The target is eL30, a protein of the large ribosomal subunit, here from the archaeal class Thermoprotei. Its site consists of two helical stretches and adjoining loop residues, where charged and hydrophobic side chains lie close together. The binder is a 114-residue nanobody.

Target sequence: MSAVSTVEDLIREIVRSGKVVIGFRRSVKNAKIGKVKALIVAQKIPGEMLSEILYIAKIGDLPVIMFRGGSIDLGTLIGKPFPVSTIGVLDTGNVSIDKIREFASSQKG

Starting nanobody: QVQLVESGGGLVQAGGSLRLSCAASGSISSDDAMGWYRQAPGKQRELVAAISGSGNIYYADSVKGRFTLSRDNAKNTVYLQMNSLKPEDTAVYYCNVLADMLYWGQGTQVTVSS

The predicted pose of the binder on its target:
């Protein structure tokens, strides 16, 4: 098994081994009711959408992973033929929540 | 659309208490998050306390142990009980609701005199 050393590898392993919901509305909806363990967000998501994500993430103490590519790149990363702006992680699979938090905290820009 | 009606602000001596209320109406459900931001003069606004549809509650470190957020789902109303108030708590307090978007109240002034 490959080591998780990049944000891209982290996201791939979560999607491969865990459970996710895809899309902004589904991710926020599930986060509001406590089903989300972490959020993954494409770069240059509209500011209003980002504000909603950060609001609900703060309430749930959820790590937020900022993917450095746009929504087309995030879709490609996870094997989807459509743009993906937001992923809600329901089950982290083989990746620990602590590892996800480490990546989220190291994303100071 | 969501409409917010805030009440309960005012002037109080340090060490005193106030209870803020925010009633939400319109396209809102118990799954929506509700809470309070505040903005002191010359400062950035900050999230004070908020509750999610799952019942998770956030408190800013500066208010933990002194403020209590509660929610009445039947009335779509959130309450902020503010105890042991300090002059540093002086601010305009804004109710907010995350429904289909973030909605904001008009704000209520809380002034804590020393």
């Amino acid at each position: 098994m490959s080591a998780v050393s990049t944000v891209e590898d982290l996201i791939r392993e979560i999607v491969r081994s865990g459970k996710v919901v895809i899309g902004f509305r589904r991710s926020v909806k599930n986060a509001k009711i406590g089903k989300v363990k972490a959020l993954i967000v494409a770069q240059k998501i509209p500011g209003e959408m980002l504000s909603e994500i950060l609001y609900i993430a703060k309430i749930g103490d959820l790590p937020v992973i900022m993917f450095r590519g746009g929504s087309i790149d995030l879709g490609t990363l996870i094997g989807k033929p459509f743009p993906v702006s937001t992923i809600g992680v329901l089950d982290t699979g083989n990746v620990s929540i602590d590892k996800i938090r480490e990546f989220a905290s190291s994303q100071k820009g | 659309q969501v409409q917010l009606v805030e009440s309960g602000g005012g002037l109080v001596q340090a060490g005193g208490s106030l209870r803020l209320s925010c009633a939400a109406s319109g396209s809102i459900s118990s799954d929506d998050a509700m809470g309070w931001y505040r903005q002191a003069p010359g400062k950035q606004r900050e999230l004070v306390a908020a509750i999610s549809g799952s019942g998770n509650i956030y408190y800013a470190d500066s208010v933990k142990g002194r403020f209590t957020l509660s929610r009445d789902n039947a009335k779509n109303t959130v309450y902020l009980q503010m105890n042991s108030l300090k002059p540093e708590d002086t601010a305009v307090y804004y109710c907010n609701v995350l429904a289909d978007m973030l909605y904001w109240g008009q704000g209520t002034q809380v002034t804590v005199s020393s």

Every structure and every shift in binding described here comes from computation, not experiment. Residues are numbered sequentially along each chain, without an antibody numbering scheme.

The starting design is the first running best. Its CDR1 and CDR2 loops meet the target's Lys32 and Ile33, CDR2 also reaches Lys58 and Ile59, and CDR3 lies against Lys32, Glu52 and Tyr55. The binder's framework residues Tyr37 and Leu47 rest on target Tyr55 and Lys58, respectively.

## Mutant 1: positions 51 and 102

Q: Binder Ile51 grazes the target's Ile59, and Leu102 in CDR3 packs against its Tyr55. What do p.Ile51Val and p.Leu102Phe do?

A: The mutant is predicted to bind more tightly and becomes the running best. Val51 remains marginal, while Phe102 covers target Ser51, Glu52 and Tyr55. Binder Leu98 gains a backbone hydrogen bond to target Lys32, although Asn96 loses its bond to Tyr55. The broad aromatic ring plausibly covers more of the helix, but neither edit is tested alone.

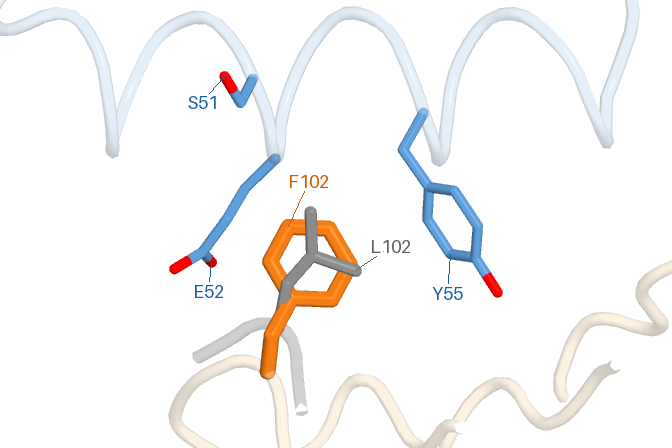
The edit p.Leu102Phe beside target Ser51, Glu52 and Tyr55, with the old side chain gray, the new one orange and target residues blue. The close-ups each come from a single predicted structure, whose polar contacts are dashed; only those that persist from model to model count as bonds in the text.

## Mutant 2: positions 53 and 57

Q: In CDR2, Gly53 hydrogen-bonds backbone to backbone with target Lys32, while Ile57 has no steady partner. How do p.Gly53Ser and p.Ile57Leu fare?

A: They are expected to hurt badly and are dropped. No reliable pose emerges. Glycine allows backbone angles that other residues resist, so serine may distort this turn, though Leu57 could contribute.

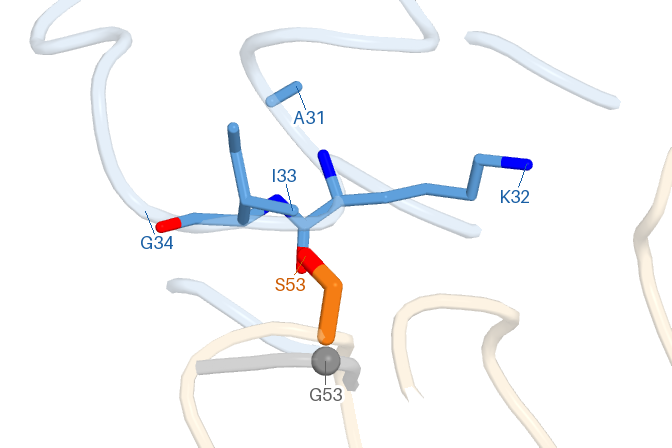
The edit p.Gly53Ser, overlaid on the earlier pose, near target Ala31, Lys32, Ile33 and Gly34.

## Mutant 3: positions 31 and 32

Q: In CDR1, Asp31 rests on target Ile33 and Asp32 forms a salt bridge with target Lys32. What follows from p.Asp31Tyr and p.Asp32Gly?

A: The calculation strongly disfavors the pair, so the running best stands. The binder's placement becomes uncertain. Glycine cannot balance the lysine's charge, a likely cost, and tyrosine adds bulk next door.

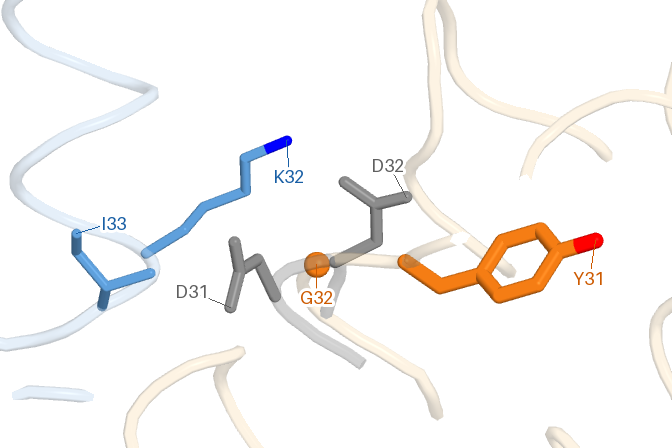
The edits p.Asp31Tyr and p.Asp32Gly, superposed on the earlier pose, with target Lys32 and Ile33.

## Mutant 4: positions 31 and 56

Q: Binder Asp31 lies against target Ile33, and Asn56 against target Ile59. What about p.Asp31Glu with p.Asn56Trp?

A: This is expected to be a far weaker binder and is set aside. It has no dependable pose to inspect. Glutamate keeps the charge, so the bulky tryptophan is the more obvious suspect, but that is a guess.

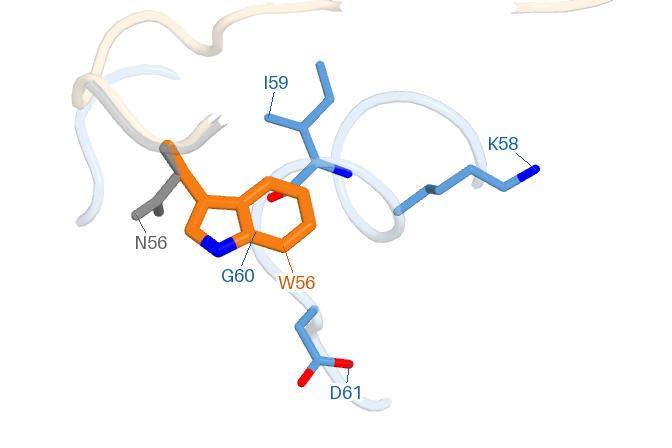
The edit p.Asn56Trp, placed on the earlier pose, by target Lys58, Ile59, Gly60 and Asp61.

## Mutant 5: positions 54 and 102

Q: Binder Ser54 bonds to the backbone of target Lys32 and touches Ile33; Phe102 covers target Ser51, Glu52 and Tyr55. What happens with p.Ser54Gly and p.Phe102Gly?

A: The modelled interaction gets much weaker, and neither edit is kept. The model cannot place the binder with confidence. Removing both side chains probably sacrifices packing and loosens both loops.

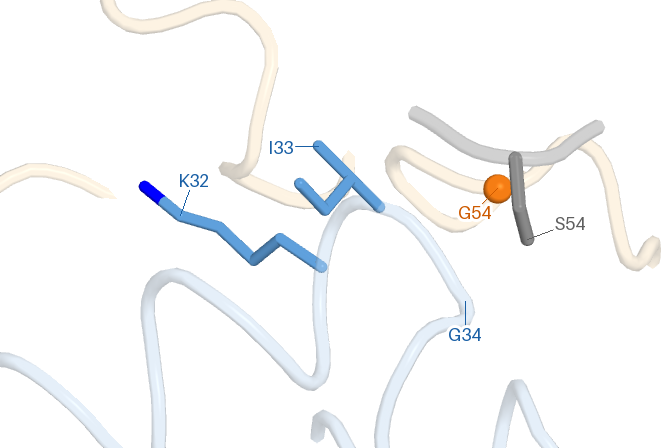
The edit p.Ser54Gly, laid over the earlier pose, alongside target Lys32, Ile33 and Gly34.

## Mutant 6: positions 96 and 98

Q: Binder Asn96 now just brushes target Tyr55. Leu98 packs against target Lys32, Glu52 and Tyr55, and its backbone bonds to Lys32. Where do p.Asn96Asp and p.Leu98Tyr lead?

A: The mutant is predicted to bind far more weakly and is discarded. Its pose is unreliable. Tyrosine may be too large for the space between the helices, or aspartate may bury an unpaired charge.

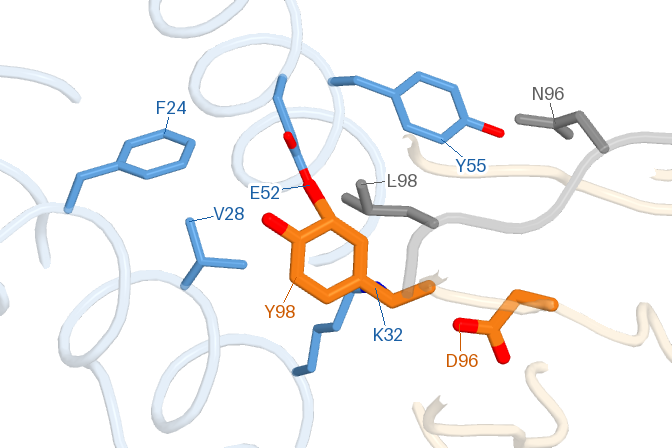
The edits p.Leu98Tyr and p.Asn96Asp with target Phe24, Val28, Lys32, Glu52 and Tyr55.

## Mutant 7: positions 56 and 101

Q: Binder Asn56 sits against target Ile59, and Met101 skims target Glu52. What comes of p.Asn56Lys and p.Met101Gly?

A: The calculation favors this mutant, which takes over as the running best. Lys56 lies against target Gly60 and hydrogen-bonds to its backbone, while Gly101 stays peripheral. A positive charge may suit this helix end, near the target's acidic Asp61, though glycine could also let CDR3 settle.

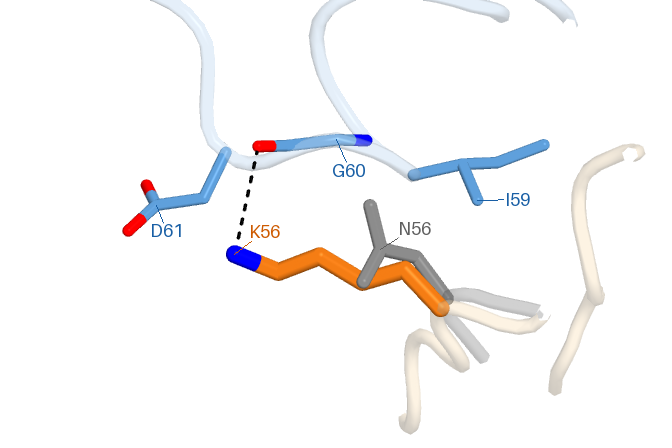
The edit p.Asn56Lys next to target Ile59, Gly60 and Asp61.

## Mutant 8: positions 33 and 56

Q: Binder Ala33 lightly touches target Lys32, Tyr55, Ile56 and Ile59, and Lys56 bonds to target Gly60. What is the effect of p.Ala33Gly and p.Lys56Asn?

A: A much weaker binder is expected, so the running best is unchanged. No convincing pose is found. Earlier designs dock well with Asn56, which casts suspicion on Gly33: it may leave a central gap or make CDR1 too flexible.

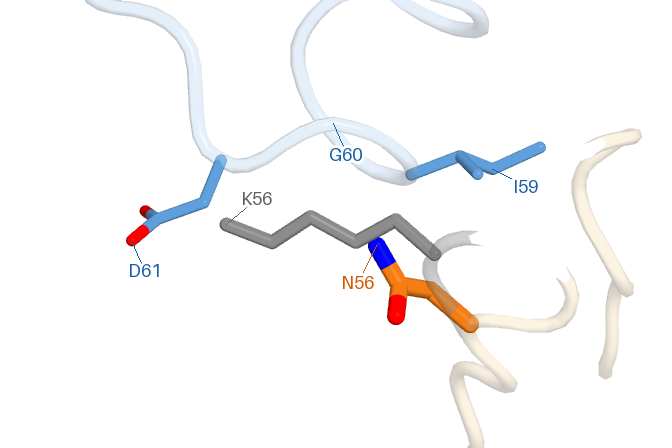
The edit p.Lys56Asn with target Ile59, Gly60 and Asp61.

## Mutant 9: positions 33 and 52

Q: Binder Ala33 makes those same light contacts, and Ser52 grazes target Lys32, Ile56 and Ile59. What do p.Ala33Val and p.Ser52Leu bring?

A: They are expected to help, and both enter the running best. Val33 packs against target Lys32 and Tyr55, and Leu52 against Ile56 and Ile59. Binder Leu98 also reaches target Ile56, while Lys56 loses its bond to Gly60. The greasy side chains appear to fill a hydrophobic patch that was only loosely covered.

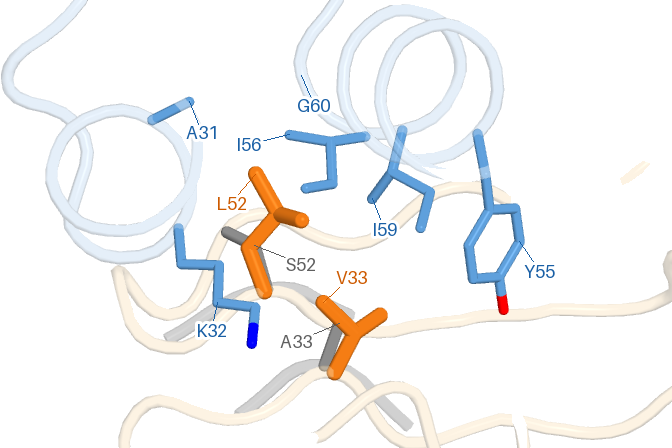
The edits p.Ser52Leu and p.Ala33Val among target Ala31, Lys32, Tyr55, Ile56, Ile59 and Gly60.

## Mutant 10: positions 58 and 99

Q: Binder Tyr58 lies on target Lys58 and Ile59, and the backbone of Ala99 bonds to target Lys32. How do p.Tyr58Phe and p.Ala99Ser compare?

A: Predicted binding is about the same, and the running best stays. Both positions keep their contacts, presumably because these depend on the ring at 58 and the backbone at 99, which the edits preserve.

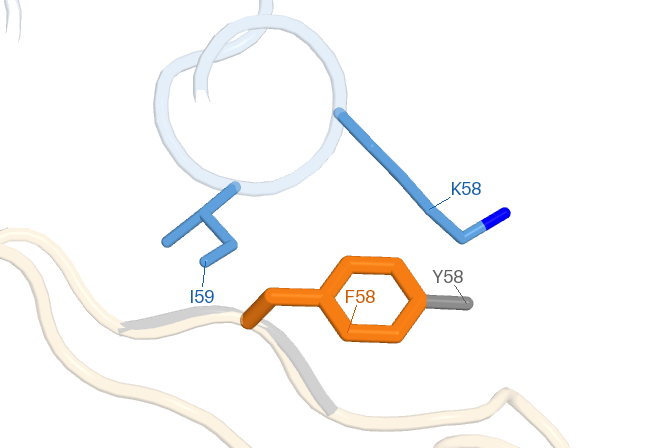
The edit p.Tyr58Phe against target Lys58 and Ile59.

## Mutant 11: positions 56 and 99

Q: Binder Lys56 now only skims target Ile59, Gly60 and Asp61, while Ala99 bonds to target Lys32. What results from p.Lys56Gly and p.Ala99Lys?

A: The pair is heavily disfavored by the calculation and is not retained. Gly56 brushes only Ile59, and Lys99 keeps the backbone bond, so contacts explain little. Repulsion between Lys99 and target Lys32 is possible, as is a floppier CDR2.

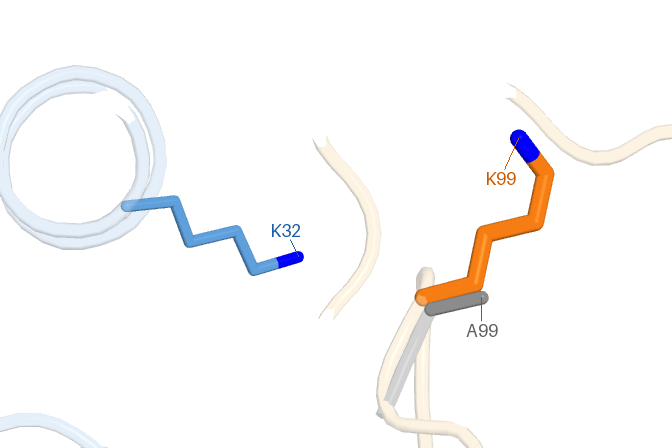
The edit p.Ala99Lys beside target Lys32.

## Mutant 12: positions 98 and 102

Q: Binder Leu98 bonds to target Lys32 and packs against Glu52, Tyr55 and Ile56; Phe102 covers target Ser51, Glu52 and Tyr55. What do p.Leu98Ile and p.Phe102Tyr change?

A: The modelled interaction gets far weaker, and both are rejected. Ile98 retains only Tyr55, and Tyr102 only Glu52. The backbone bonds from binder positions 98 and 99 to Lys32 disappear, and Leu52 leaves target Ile56. Earlier branching at 98 and an added hydroxyl at 102 may together displace CDR3.

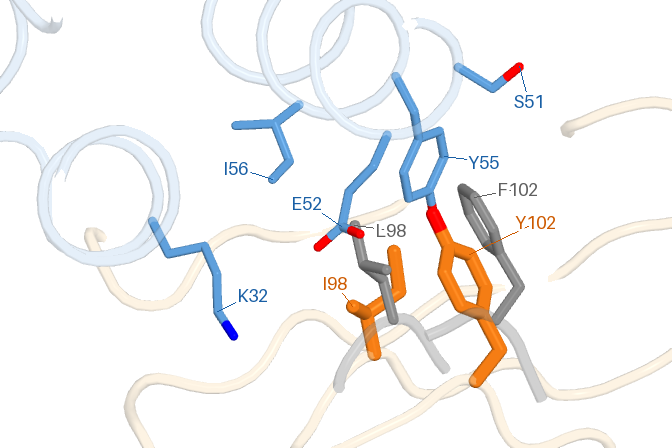
The edits p.Leu98Ile and p.Phe102Tyr with target Lys32, Ser51, Glu52, Tyr55 and Ile56.

## Mutant 13: positions 32 and 52

Q: Binder Asp32 pairs with target Lys32, and Leu52 rests on target Ile56 and Ile59. How does the design respond to p.Asp32Glu and p.Leu52Tyr?

A: It is predicted to bind much more weakly, so the running best holds. Yet Glu32 keeps the salt bridge, and Tyr52 keeps the packing, reaches Gly60 and hydrogen-bonds to the backbones of target Ile56 and Gly60. These contacts do not explain the loss; the longer side chains may fit only with strain.

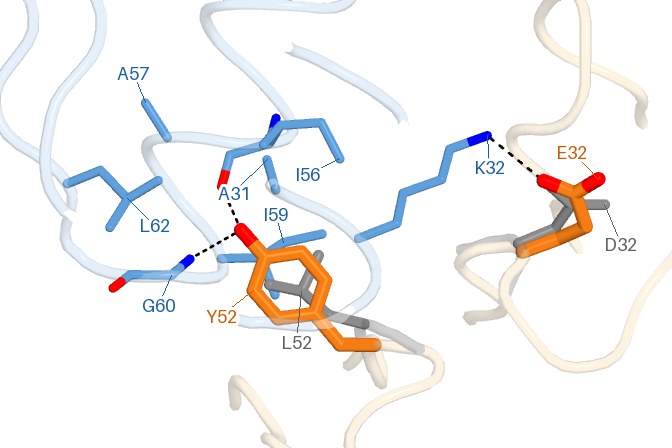
The edits p.Leu52Tyr and p.Asp32Glu near target Ala31, Lys32, Ile56, Ile59 and Gly60.

## Mutant 14: positions 31 and 52

Q: With binder Asp31 on target Ile33 and Leu52 on target Ile56 and Ile59, what do p.Asp31Trp and p.Leu52Tyr do?

A: They are expected to hurt greatly and are left behind. Trp31 still touches Ile33, and Tyr52 makes the same contacts as in mutant 13. Being common to both mutants, tyrosine is the likelier culprit, perhaps through crowding, though it is never tested alone.

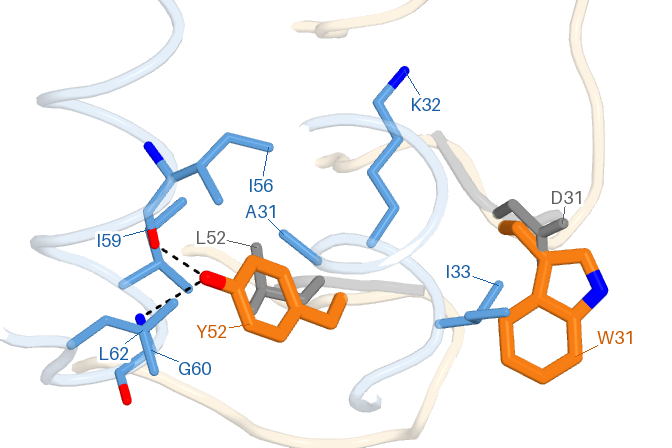
The edits p.Leu52Tyr and p.Asp31Trp around target Lys32, Ile33, Ile56, Ile59 and Gly60.

## Mutant 15: positions 33 and 57

Q: Binder Val33 packs against target Lys32 and Tyr55, while Ile57 has no lasting contact. What follows from p.Val33Ala and p.Ile57Thr?

A: The modelled interaction is essentially unchanged, and the running best remains. Ala33 only brushes target Tyr55, Thr57 grazes Ile59, and binder Leu98 picks up packing on Lys32. This suggests that Leu52 supplies most of the gain in mutant 9, unless Thr57 is compensating here.

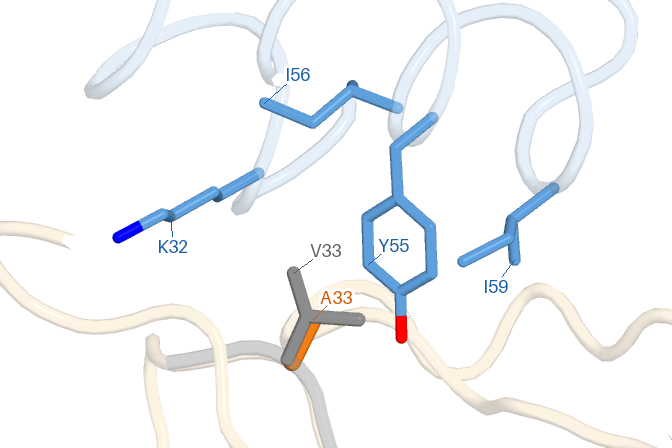
The edit p.Val33Ala with target Lys32, Tyr55, Ile56 and Ile59.

## Mutant 16: positions 98 and 102

Q: Binder Leu98 spans target Lys32, Glu52, Tyr55 and Ile56, and Phe102 lies over Ser51, Glu52 and Tyr55. What about p.Leu98Ile with p.Phe102Trp?

A: This mutant is expected to be a weaker binder and is not adopted. Trp102 keeps phenylalanine's partners, and Ile98 keeps the backbone bond but misses target Ile56. That contact is also absent in mutant 12, hinting that leucine's shape reaches better, although tryptophan's bulk may matter too.

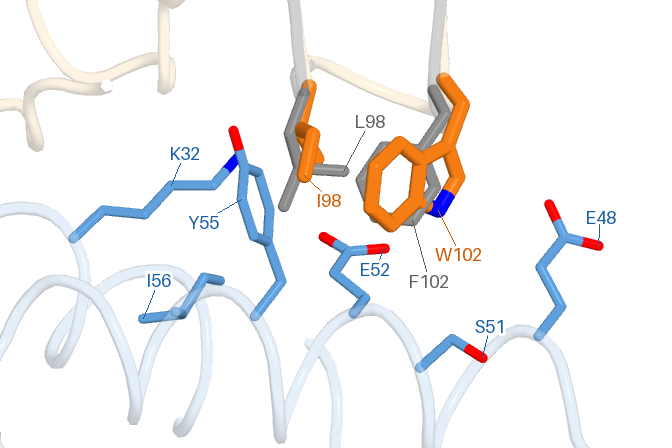
The edits p.Leu98Ile and p.Phe102Trp by target Lys32, Glu48, Ser51, Glu52, Tyr55 and Ile56.

## Mutant 17: positions 58 and 100

Q: Binder Tyr58 rests on target Lys58 and Ile59, and Asp100 skims target Glu52. What happens with p.Tyr58Phe and p.Asp100Asn?

A: The calculation shows no real preference, so the running best is kept. Phe58 again preserves the packing, and Asn100 has no steady partner. Neither the hydroxyl at 58 nor the charge at 100 seems important.

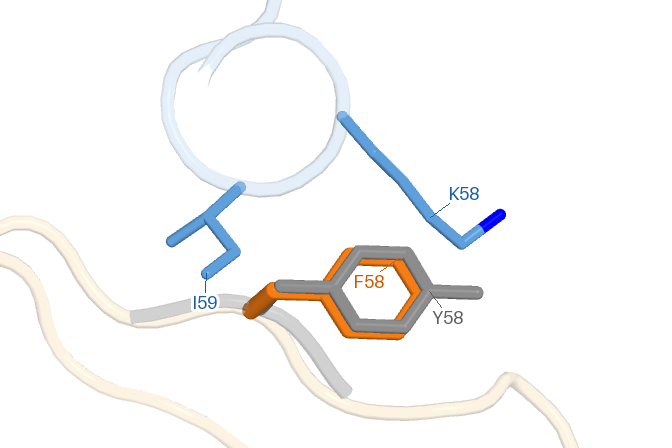
The edit p.Tyr58Phe alongside target Lys58 and Ile59.

## Mutant 18: positions 31 and 102

Q: Binder Asp31 touches target Ile33, and Phe102 covers target Ser51, Glu52 and Tyr55. How do p.Asp31Leu and p.Phe102Tyr turn out?

A: Weaker binding is predicted, and the edits are dropped. Leu31 still meets Ile33. Tyr102 packs against Glu52 and Tyr55 and hydrogen-bonds to the side chain and backbone of target Ser51, but binder Ala99 loses its bond to Lys32, as in mutant 12. The hydroxyl may shift CDR3; losing the negative charge at 31 could also cost something.

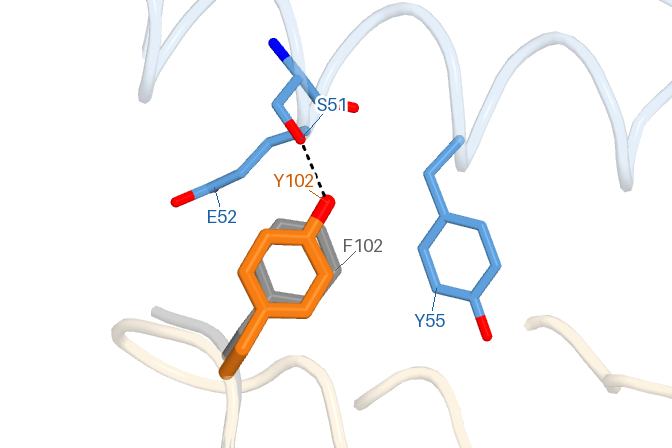
The edit p.Phe102Tyr with target Ser51, Glu52 and Tyr55.

## Mutant 19: positions 33 and 50

Q: Binder Val33 contacts target Lys32 and Tyr55, and Ala50 contacts target Ile59. What comes of p.Val33His and p.Ala50Pro?

A: The modelled interaction gets much weaker, leaving the running best in place. No trustworthy pose remains. Histidine may be too large and polar for this central spot, and proline may disrupt the strand leading into CDR2.

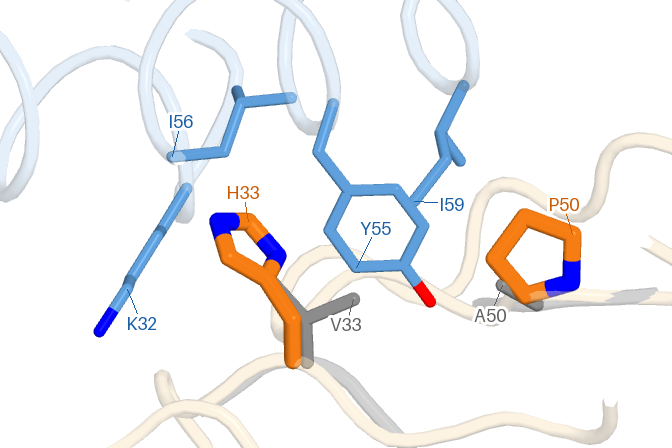
The edits p.Val33His and p.Ala50Pro, set on the earlier pose, with target Lys32, Tyr55, Ile56 and Ile59.

## The resulting design

The overall best is mutant 9, which carries p.Ala33Val, p.Ile51Val, p.Ser52Leu, p.Asn56Lys, p.Met101Gly and p.Leu102Phe. It has a confidently modelled interface and is predicted to bind far more tightly than the starting nanobody.

Final sequence: QVQLVESGGGLVQAGGSLRLSCAASGSISSDDVMGWYRQAPGKQRELVAAVLGSGKIYYADSVKGRFTLSRDNAKNTVYLQMNSLKPEDTAVYYCNVLADGFYWGQGTQVTVSS

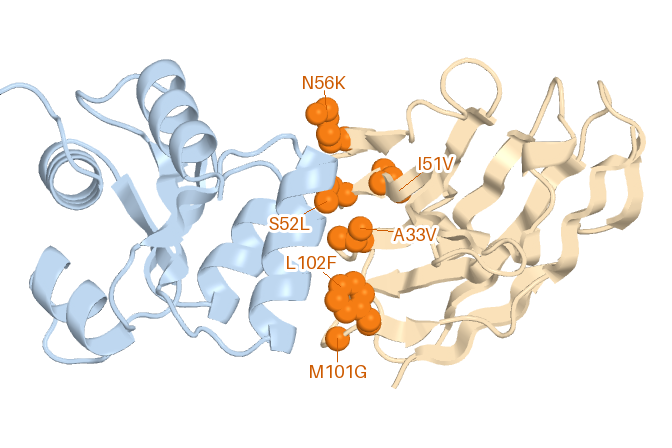
The final complex, with the target pale blue, the binder pale orange and the side chains that differ from the start shown as orange spheres.

## What this target wants

The predictions favor a binder that surrounds target Lys32 with polar partners: a salt bridge from Asp32, and backbone hydrogen bonds from Gly53, Ser54, Leu98 and Ala99.

On the helix bearing target Tyr55, Ile56 and Ile59, they favor well-fitted hydrophobic side chains: leucine at binder positions 52 and 98, phenylalanine at 102, valine or alanine at 33, and either tyrosine or phenylalanine at 58. Binder Tyr37, Leu47 and Ala50 complete that surface, with Asn96 hydrogen-bonding to target Tyr55. At the rim, Asp31 and Lys56 belong to the best design, while position 100 appears tolerant.

Because the edits come in pairs, individual blame is uncertain. Still, the calculations disfavor mutants that remove the acid at binder position 32, replace Gly53, put lysine at 99, strip 33 or 102 down to glycine, swap Leu98 for isoleucine, or enlarge 52, 98 or 102 to tyrosine. Extra hydrogen bonds do not rescue the designs with Tyr52 or Tyr102: on this target, the predictions appear to reward fit above added contacts.